Nanobody variants against a Bacillaceae glutaredoxin

A loop arginine stands out on the surface of Bacillaceae glutaredoxin addressed here by a 118-residue nanobody. All structures and outcomes are computational predictions, and none comes from an assay. Residues are numbered sequentially along each chain, not by an antibody scheme.

Target sequence: MKEVVLYSRPGCKLCEEVKQLIELFDAHVLEVNIEDNPDLLEKYILEIPVVDISGETLDYRSIDYFQLEKRLQ

Starting nanobody: QVQLVESGGGLVQAGGSLRLSCAASGFTFGTTLMAWFRRAPGKEREFVAAIDLDFGITFYTDSVKGRFTISRDHAKNTVSLQMNSLRPEDTAVYYCATAGYLEAKDYWGQGTRVTVSA

The predicted pose of the binder on its target:
């Protein structure tokens, strides 16, 4: 089972869509709210949704079904 | 095409104030957030402040908290950064930015220069 870290914030509709997309695969989603950590907020505020799969990150520019399928099967 | 235009930069003495404005135009903010970043000479760009345009929730980097206030102007397409108690280390080019989720790219203004003299 793959673990996916999803960096998000409340009110991010695309983040919600990405979470639902990940849930189509047999994967565990760990949501991290960037608003709770100043370092994460600075790093990701213009980049969310960001997913980390086995140390590789994808952001909203590159996340789609095919990119997730390749990594999550 | 989304365009962001900053204004309000200039030269000011330490302890002084400036108000920056960011005017947004063009299609589609699929985004609900506007941010200010800054870049000092020879340094990497750093986050300053952001505002959630739907809920009005604001975020600040620690070094500006209590001195800078980000707000949405009455015009709705303009976001402002009120900078008080300016210090020489605030000297930088200030950029407004947003994520264009529908176009899968960030949008950045050209920048406005702020110089704070001792």
């Amino acid at each position: 089972m793959k673990e996916v870290v999803l960096y998000s914030r409340p009110g991010c509709k695309l983040c919600e869509e990405v979470k639902q997309l990940i849930e189509l695969f047999d994967a565990h989603v760990l949501e991290v709210n960037i608003e709770d950590n100043p370092d994460l907020l600075e790093k990701y505020i213009l980049e969310i949704p960001v997913v980390d799969i086995s140390g590789e990150t994808l952001d909203y520019r590159s996340i789609d079904y095919f990119q997730l399928e390749k990594r999550l099967q | 095409q989304v365009q962001l235009v900053e204004s309000g930069g200039g030269l000011v003495q330490a302890g002084g104030s400036l108000r920056l404005s960011c005017a947004a135009s063009g299609f589609t903010f699929g985004t609900t957030l506007m941010a200010w970043f800054r870049r000092a000479p020879g340094k990497e760009r750093e986050f300053v402040a952001a505002i959630d345009l739907d809920f009005g929730i604001t975020f600040y980097t620690d070094s500006v908290k209590g001195r800078f206030t980000i707000s949405r102007d009455h015009a709705k397409n303009t976001v402002s950064l009120q900078m008080n108690s300016l210090r020489p280390e605030d000297t930088a080019v200030y950029y407004c930015a947003t994520a264009g989720y529908l176009e899968a790219k960030d949008y950045w203004g050209q920048g406005t220069r702020v110089t704070v003299s001792a």

Introducing K105E into CDR3 is predicted to lower binding relative to the start, which remains the working design. The backbone of binder Lys105 hydrogen-bonds to target Tyr60, but the mutant cannot be placed reliably. Glutamate could make the same backbone bond, so the charge reversal may act indirectly.

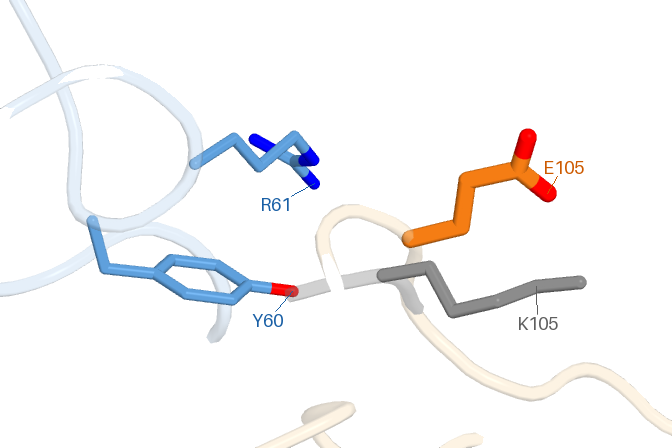
K105E laid onto the earlier pose near target Tyr60 and Arg61, with the old side chain gray, the new one orange and target residues blue. The close-ups each come from a single predicted structure, whose polar contacts are dashed; the text follows the consensus of the predictions, so the two can differ.

For T28L in CDR1, predicted binding is about equal to that of the working design. Neither side chain keeps a contact with the target, and the mutation is not retained.

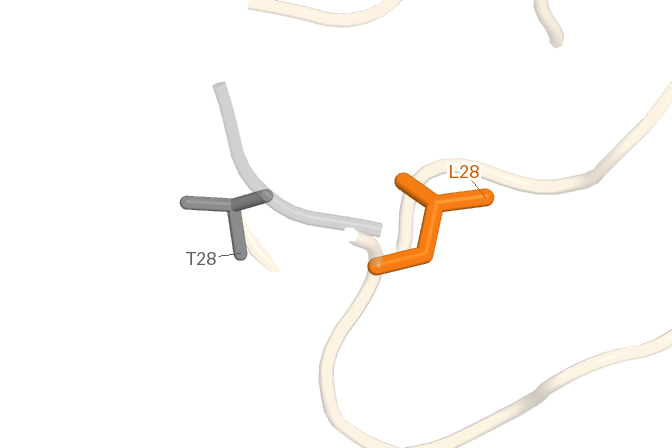
T28L, with no target residue close enough to draw.

With T32D in CDR1, the nanobody is expected to bind far better. The hydrogen bond from binder Thr32 to target Arg9 becomes a salt bridge, and this charge pairing probably drives the gain. Binder Leu33 also gains contact with Arg9, binder Phe47 a backbone hydrogen bond to target Glu42, and binder Asp54 a salt bridge to target Lys13. This mutant becomes the working design.

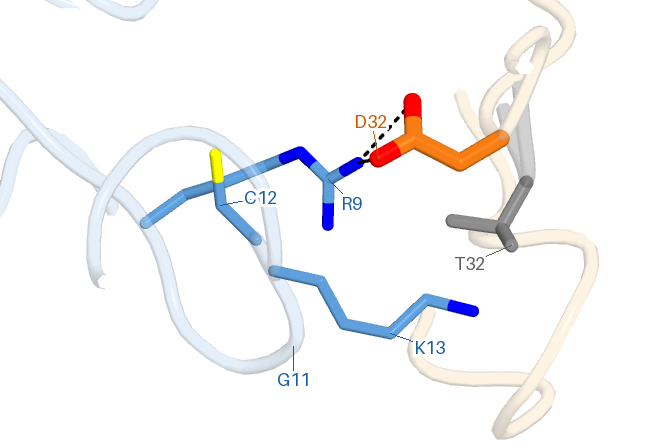
T32D with target Arg9, Gly11, Cys12 and Lys13.

The CDR2 mutant D52T+F59I falls far below the working design in predicted binding and is dropped. Binder Asp52 forms a second salt bridge to target Arg9, which threonine only grazes. Binder Phe59 covers target Arg9, Pro10, Glu35, Leu41 and Ile45, whereas isoleucine keeps only Glu35 and Leu41. Other CDR2 contacts along the arginine's loop also disappear. Either the lost charge or the lost ring could be responsible.

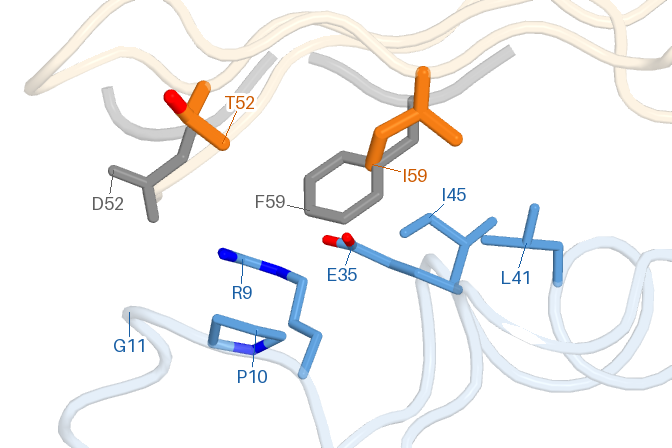
D52T+F59I with target Arg9, Pro10, Glu35, Leu41 and Ile45.

Introducing Y101L into CDR3 leaves predicted binding about the same. Leucine lies against target Leu14 and Tyr60 as tyrosine does, suggesting that an aliphatic side chain can supply this packing. The working design keeps Tyr101.

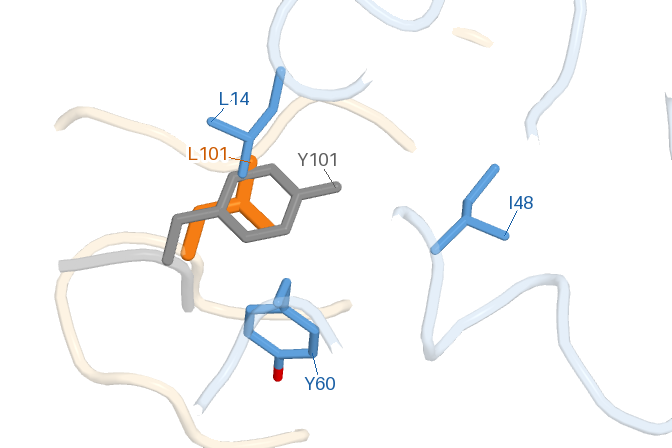
Y101L with target Leu14, Ile48 and Tyr60.

For L33Q+D106V, computed binding is far worse, and the pair is discarded. In CDR1, Leu33 rests on target Arg9 and Ile45, while Asp106 in CDR3 hydrogen-bonds to target Tyr60 and pairs with target Arg61. The mutant has no dependable pose. Making a hydrophobic contact polar and removing polar bonds are both possible causes.

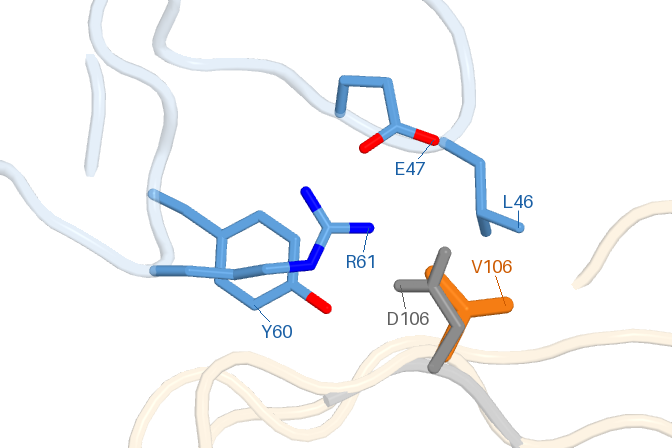
D106V laid onto the earlier pose near target Leu46, Glu47, Tyr60 and Arg61.

With G100H+D106T in CDR3, the nanobody is predicted to bind better. Binder His100, like the glycine, only brushes target Tyr60. Binder Thr106 hydrogen-bonds to target Arg61, giving up the aspartate's salt bridge and its contacts with target Leu46 and Tyr60, but also removing a negative charge beside target Glu47. Relief of that repulsion may explain the gain, although neither mutation is tested alone. Both enter the working design.

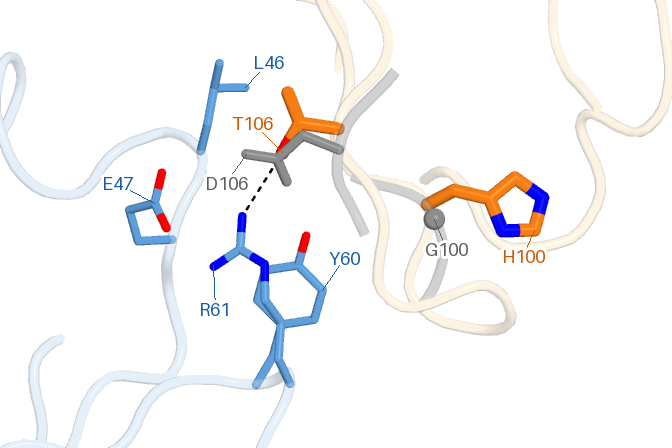
G100H+D106T with target Leu46, Glu47, Tyr60 and Arg61.

The CDR3 mutant A99E+H100D greatly underperforms the working design in modelled binding and is set aside. Binder Ala99 touches target Tyr60, and glutamate also reaches target Leu46, while binder residue 100 stays peripheral. Elsewhere, binder Asp52 stops packing against target Arg9. The added acids may be repelled by target Glu47, or glutamate may simply be too large.

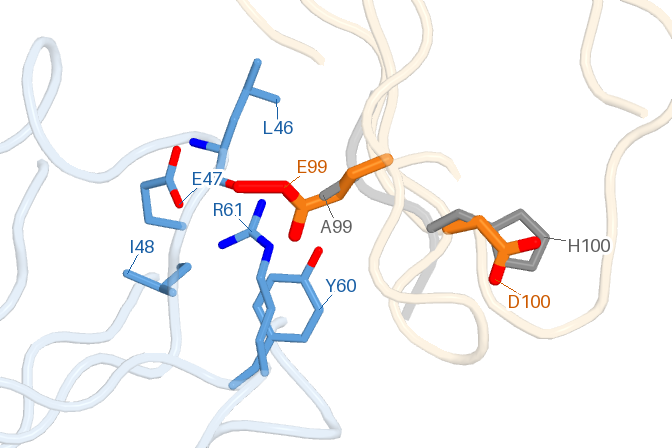
A99E+H100D with target Leu46, Glu47, Tyr60 and Arg61.

Introducing A99L is predicted to lower binding sharply, so the binder keeps Ala99. Leucine still meets target Tyr60, but the packing of binder Asp52 on target Arg9 is again lost. Since leucine is uncharged, bulk here may be enough to shift the nanobody.

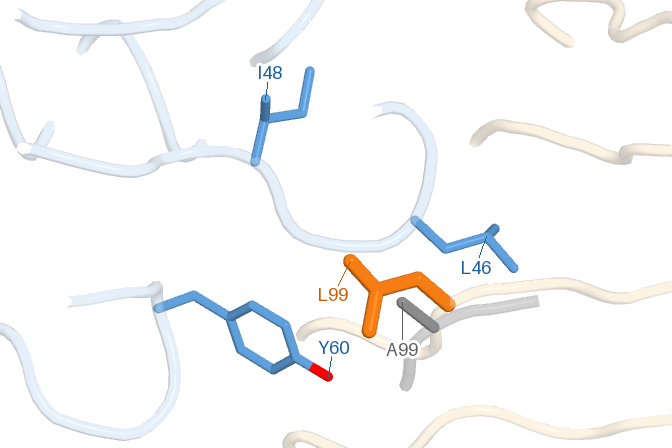
A99L with target Leu46, Ile48 and Tyr60.

For I57T in CDR2, predicted binding is worse, and the mutation is not kept. Binder Ile57 sits against target Pro10, whereas threonine holds no lasting contact. Binder Leu33, Asp52 and Phe59 all lose packing on target Arg9, suggesting that a larger, more hydrophobic residue at 57 steadies this region.

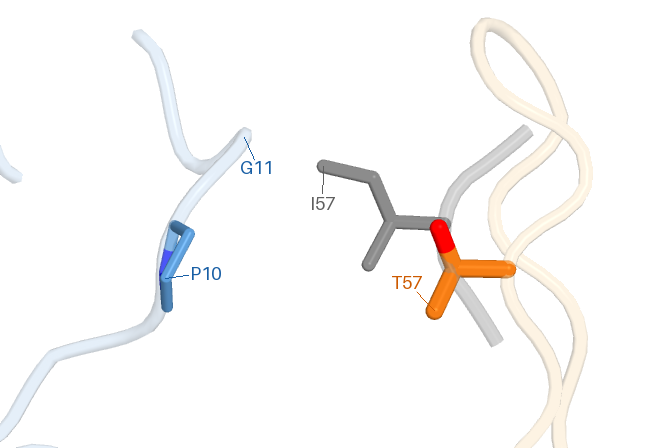
I57T with target Pro10 and Gly11.

With T106M in place, the nanobody is expected to bind far worse. Methionine trades the hydrogen bond to target Arg61 for contact with target Leu46, and binder Ala104 also loses Arg61. A small polar residue seems better suited here, and the working design retains Thr106.

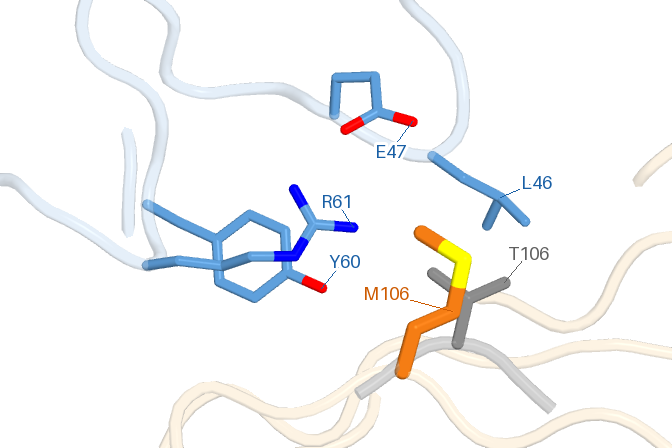
T106M with target Leu46, Glu47, Tyr60 and Arg61.

The mutant carrying A97F+T98Y ranks far below the working design in predicted binding and is rejected. Both original residues, at the base of CDR3, just reach target Leu46, and the mutant yields no reliable complex. Two aromatic rings may crowd the interface or reshape the loop.

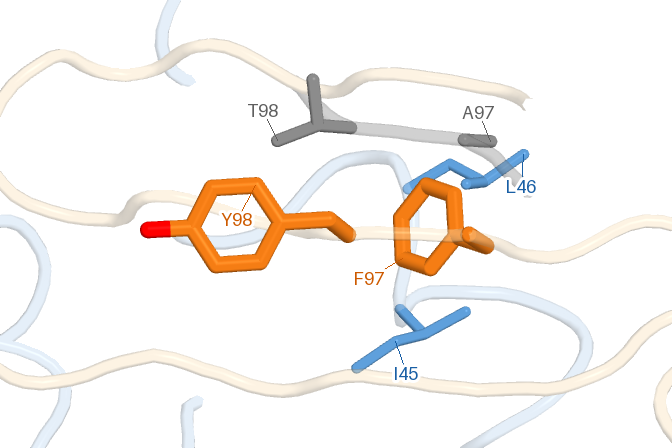
A97F+T98Y with target Ile45 and Leu46.

Introducing D54V+F59K into CDR2 is predicted to weaken binding greatly, and neither mutation is kept. The pair removes the acid that bridges to target Lys13 and replaces the ring beside target Arg9 with a positive charge. Both changes seem ill suited to this basic loop, but the mutant's placement is too uncertain to confirm that.

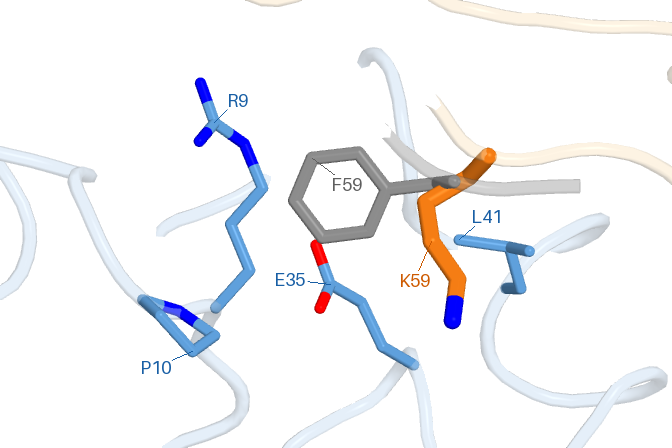
F59K with target Arg9, Pro10, Glu35 and Leu41.

For I57W+Y101V, computed binding is far worse, leaving the working design unchanged. Binder Trp57 still contacts target Pro10, and binder Val101 still contacts target Leu14 and Tyr60. However, binder Phe47 loses its backbone hydrogen bond to target Glu42, and binder Asp52 and Phe59 lose packing on target Arg9. Either size change could have disturbed the fit.

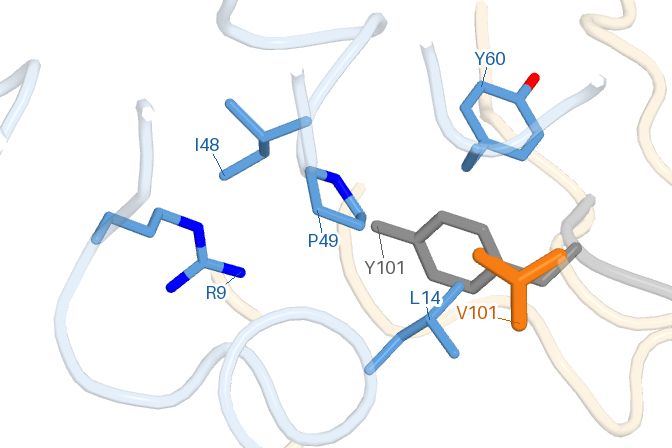
Y101V with target Arg9, Leu14, Ile48 and Tyr60.

With Y101F in place, the nanobody is predicted to bind far worse, so tyrosine stays. The ring still meets target Leu14 and Tyr60, while binder Asp52 loses packing on target Arg9. The missing hydroxyl is an incomplete explanation, because leucine also lacks it and is tolerated in an earlier background. The local contacts do not account for the difference.

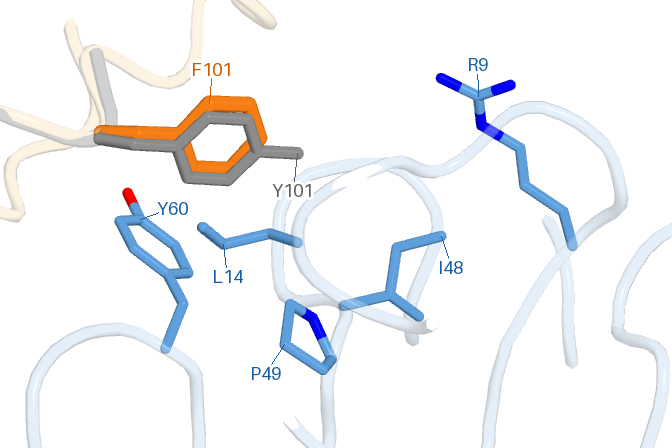
Y101F with target Arg9, Leu14, Ile48 and Tyr60.

The mutant carrying I57Y+A104R outperforms the working design in predicted binding. In CDR2, Tyr57 extends the contact with target Pro10 to Gly11. In CDR3, where alanine only rests on target Arg61, Arg104 adds hydrogen bonds to the backbone of target Tyr60, Arg61 and Ile63. Binder Phe59 also picks up target Ile45, and binder Thr106 a backbone hydrogen bond to Tyr60. The broader ring and the long hydrogen-bond donor may both contribute, and both are kept.

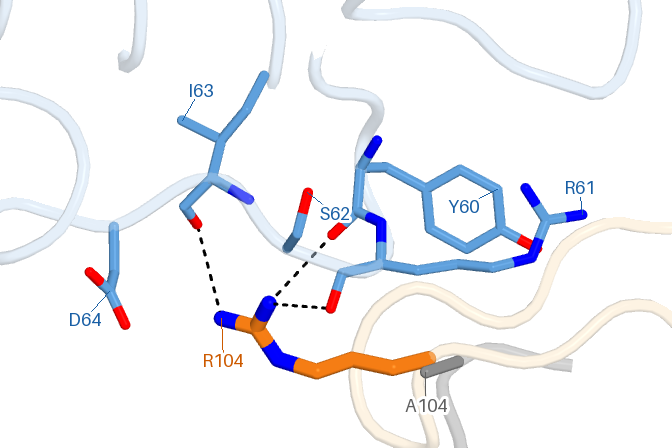
A104R with target Tyr60, Arg61, Ser62, Ile63 and Asp64.

The best design overall carries T32D+I57Y+G100H+A104R+D106T. It ranks far above the start in predicted binding, and its interface is modelled with confidence.

Final nanobody: QVQLVESGGGLVQAGGSLRLSCAASGFTFGTDLMAWFRRAPGKEREFVAAIDLDFGYTFYTDSVKGRFTISRDHAKNTVSLQMNSLRPEDTAVYYCATAHYLERKTYWGQGTRVTVSA

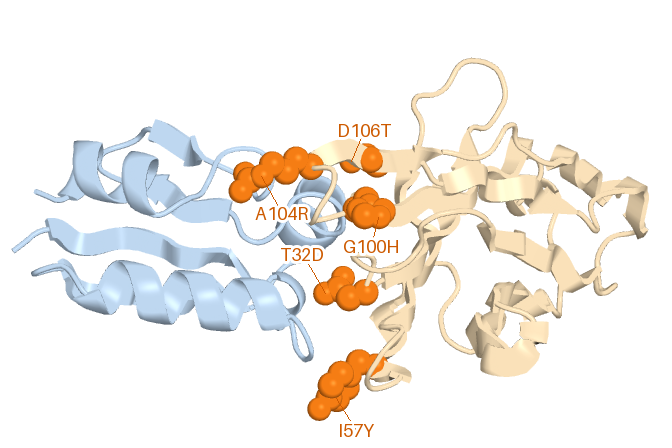
The final complex, with the target pale blue, the binder pale orange and side chains that differ from the start as orange spheres.

The predictions favor a binder that surrounds target Arg9 with acids at positions 32 and 52, supported by Leu33 and Phe59, and covers target Pro10 with isoleucine or tyrosine at 57. Binder framework residues Phe37, Phe47 and Trp108 supply hydrophobic surface for target Ile45 and Leu46. Around target Tyr60 and Arg61, the favored CDR3 has a small Ala99, Tyr101 (with leucine tolerated in one background), a backbone-reaching Arg104 and a neutral, polar Thr106. The predictions disfavor bulk at binder positions 97 to 99, added acids in CDR3, threonine at 57, phenylalanine at 101, hydrophobic residues at 106, and loss of the acids or ring facing the Arg9 loop, though several of these preferences rest on paired mutations.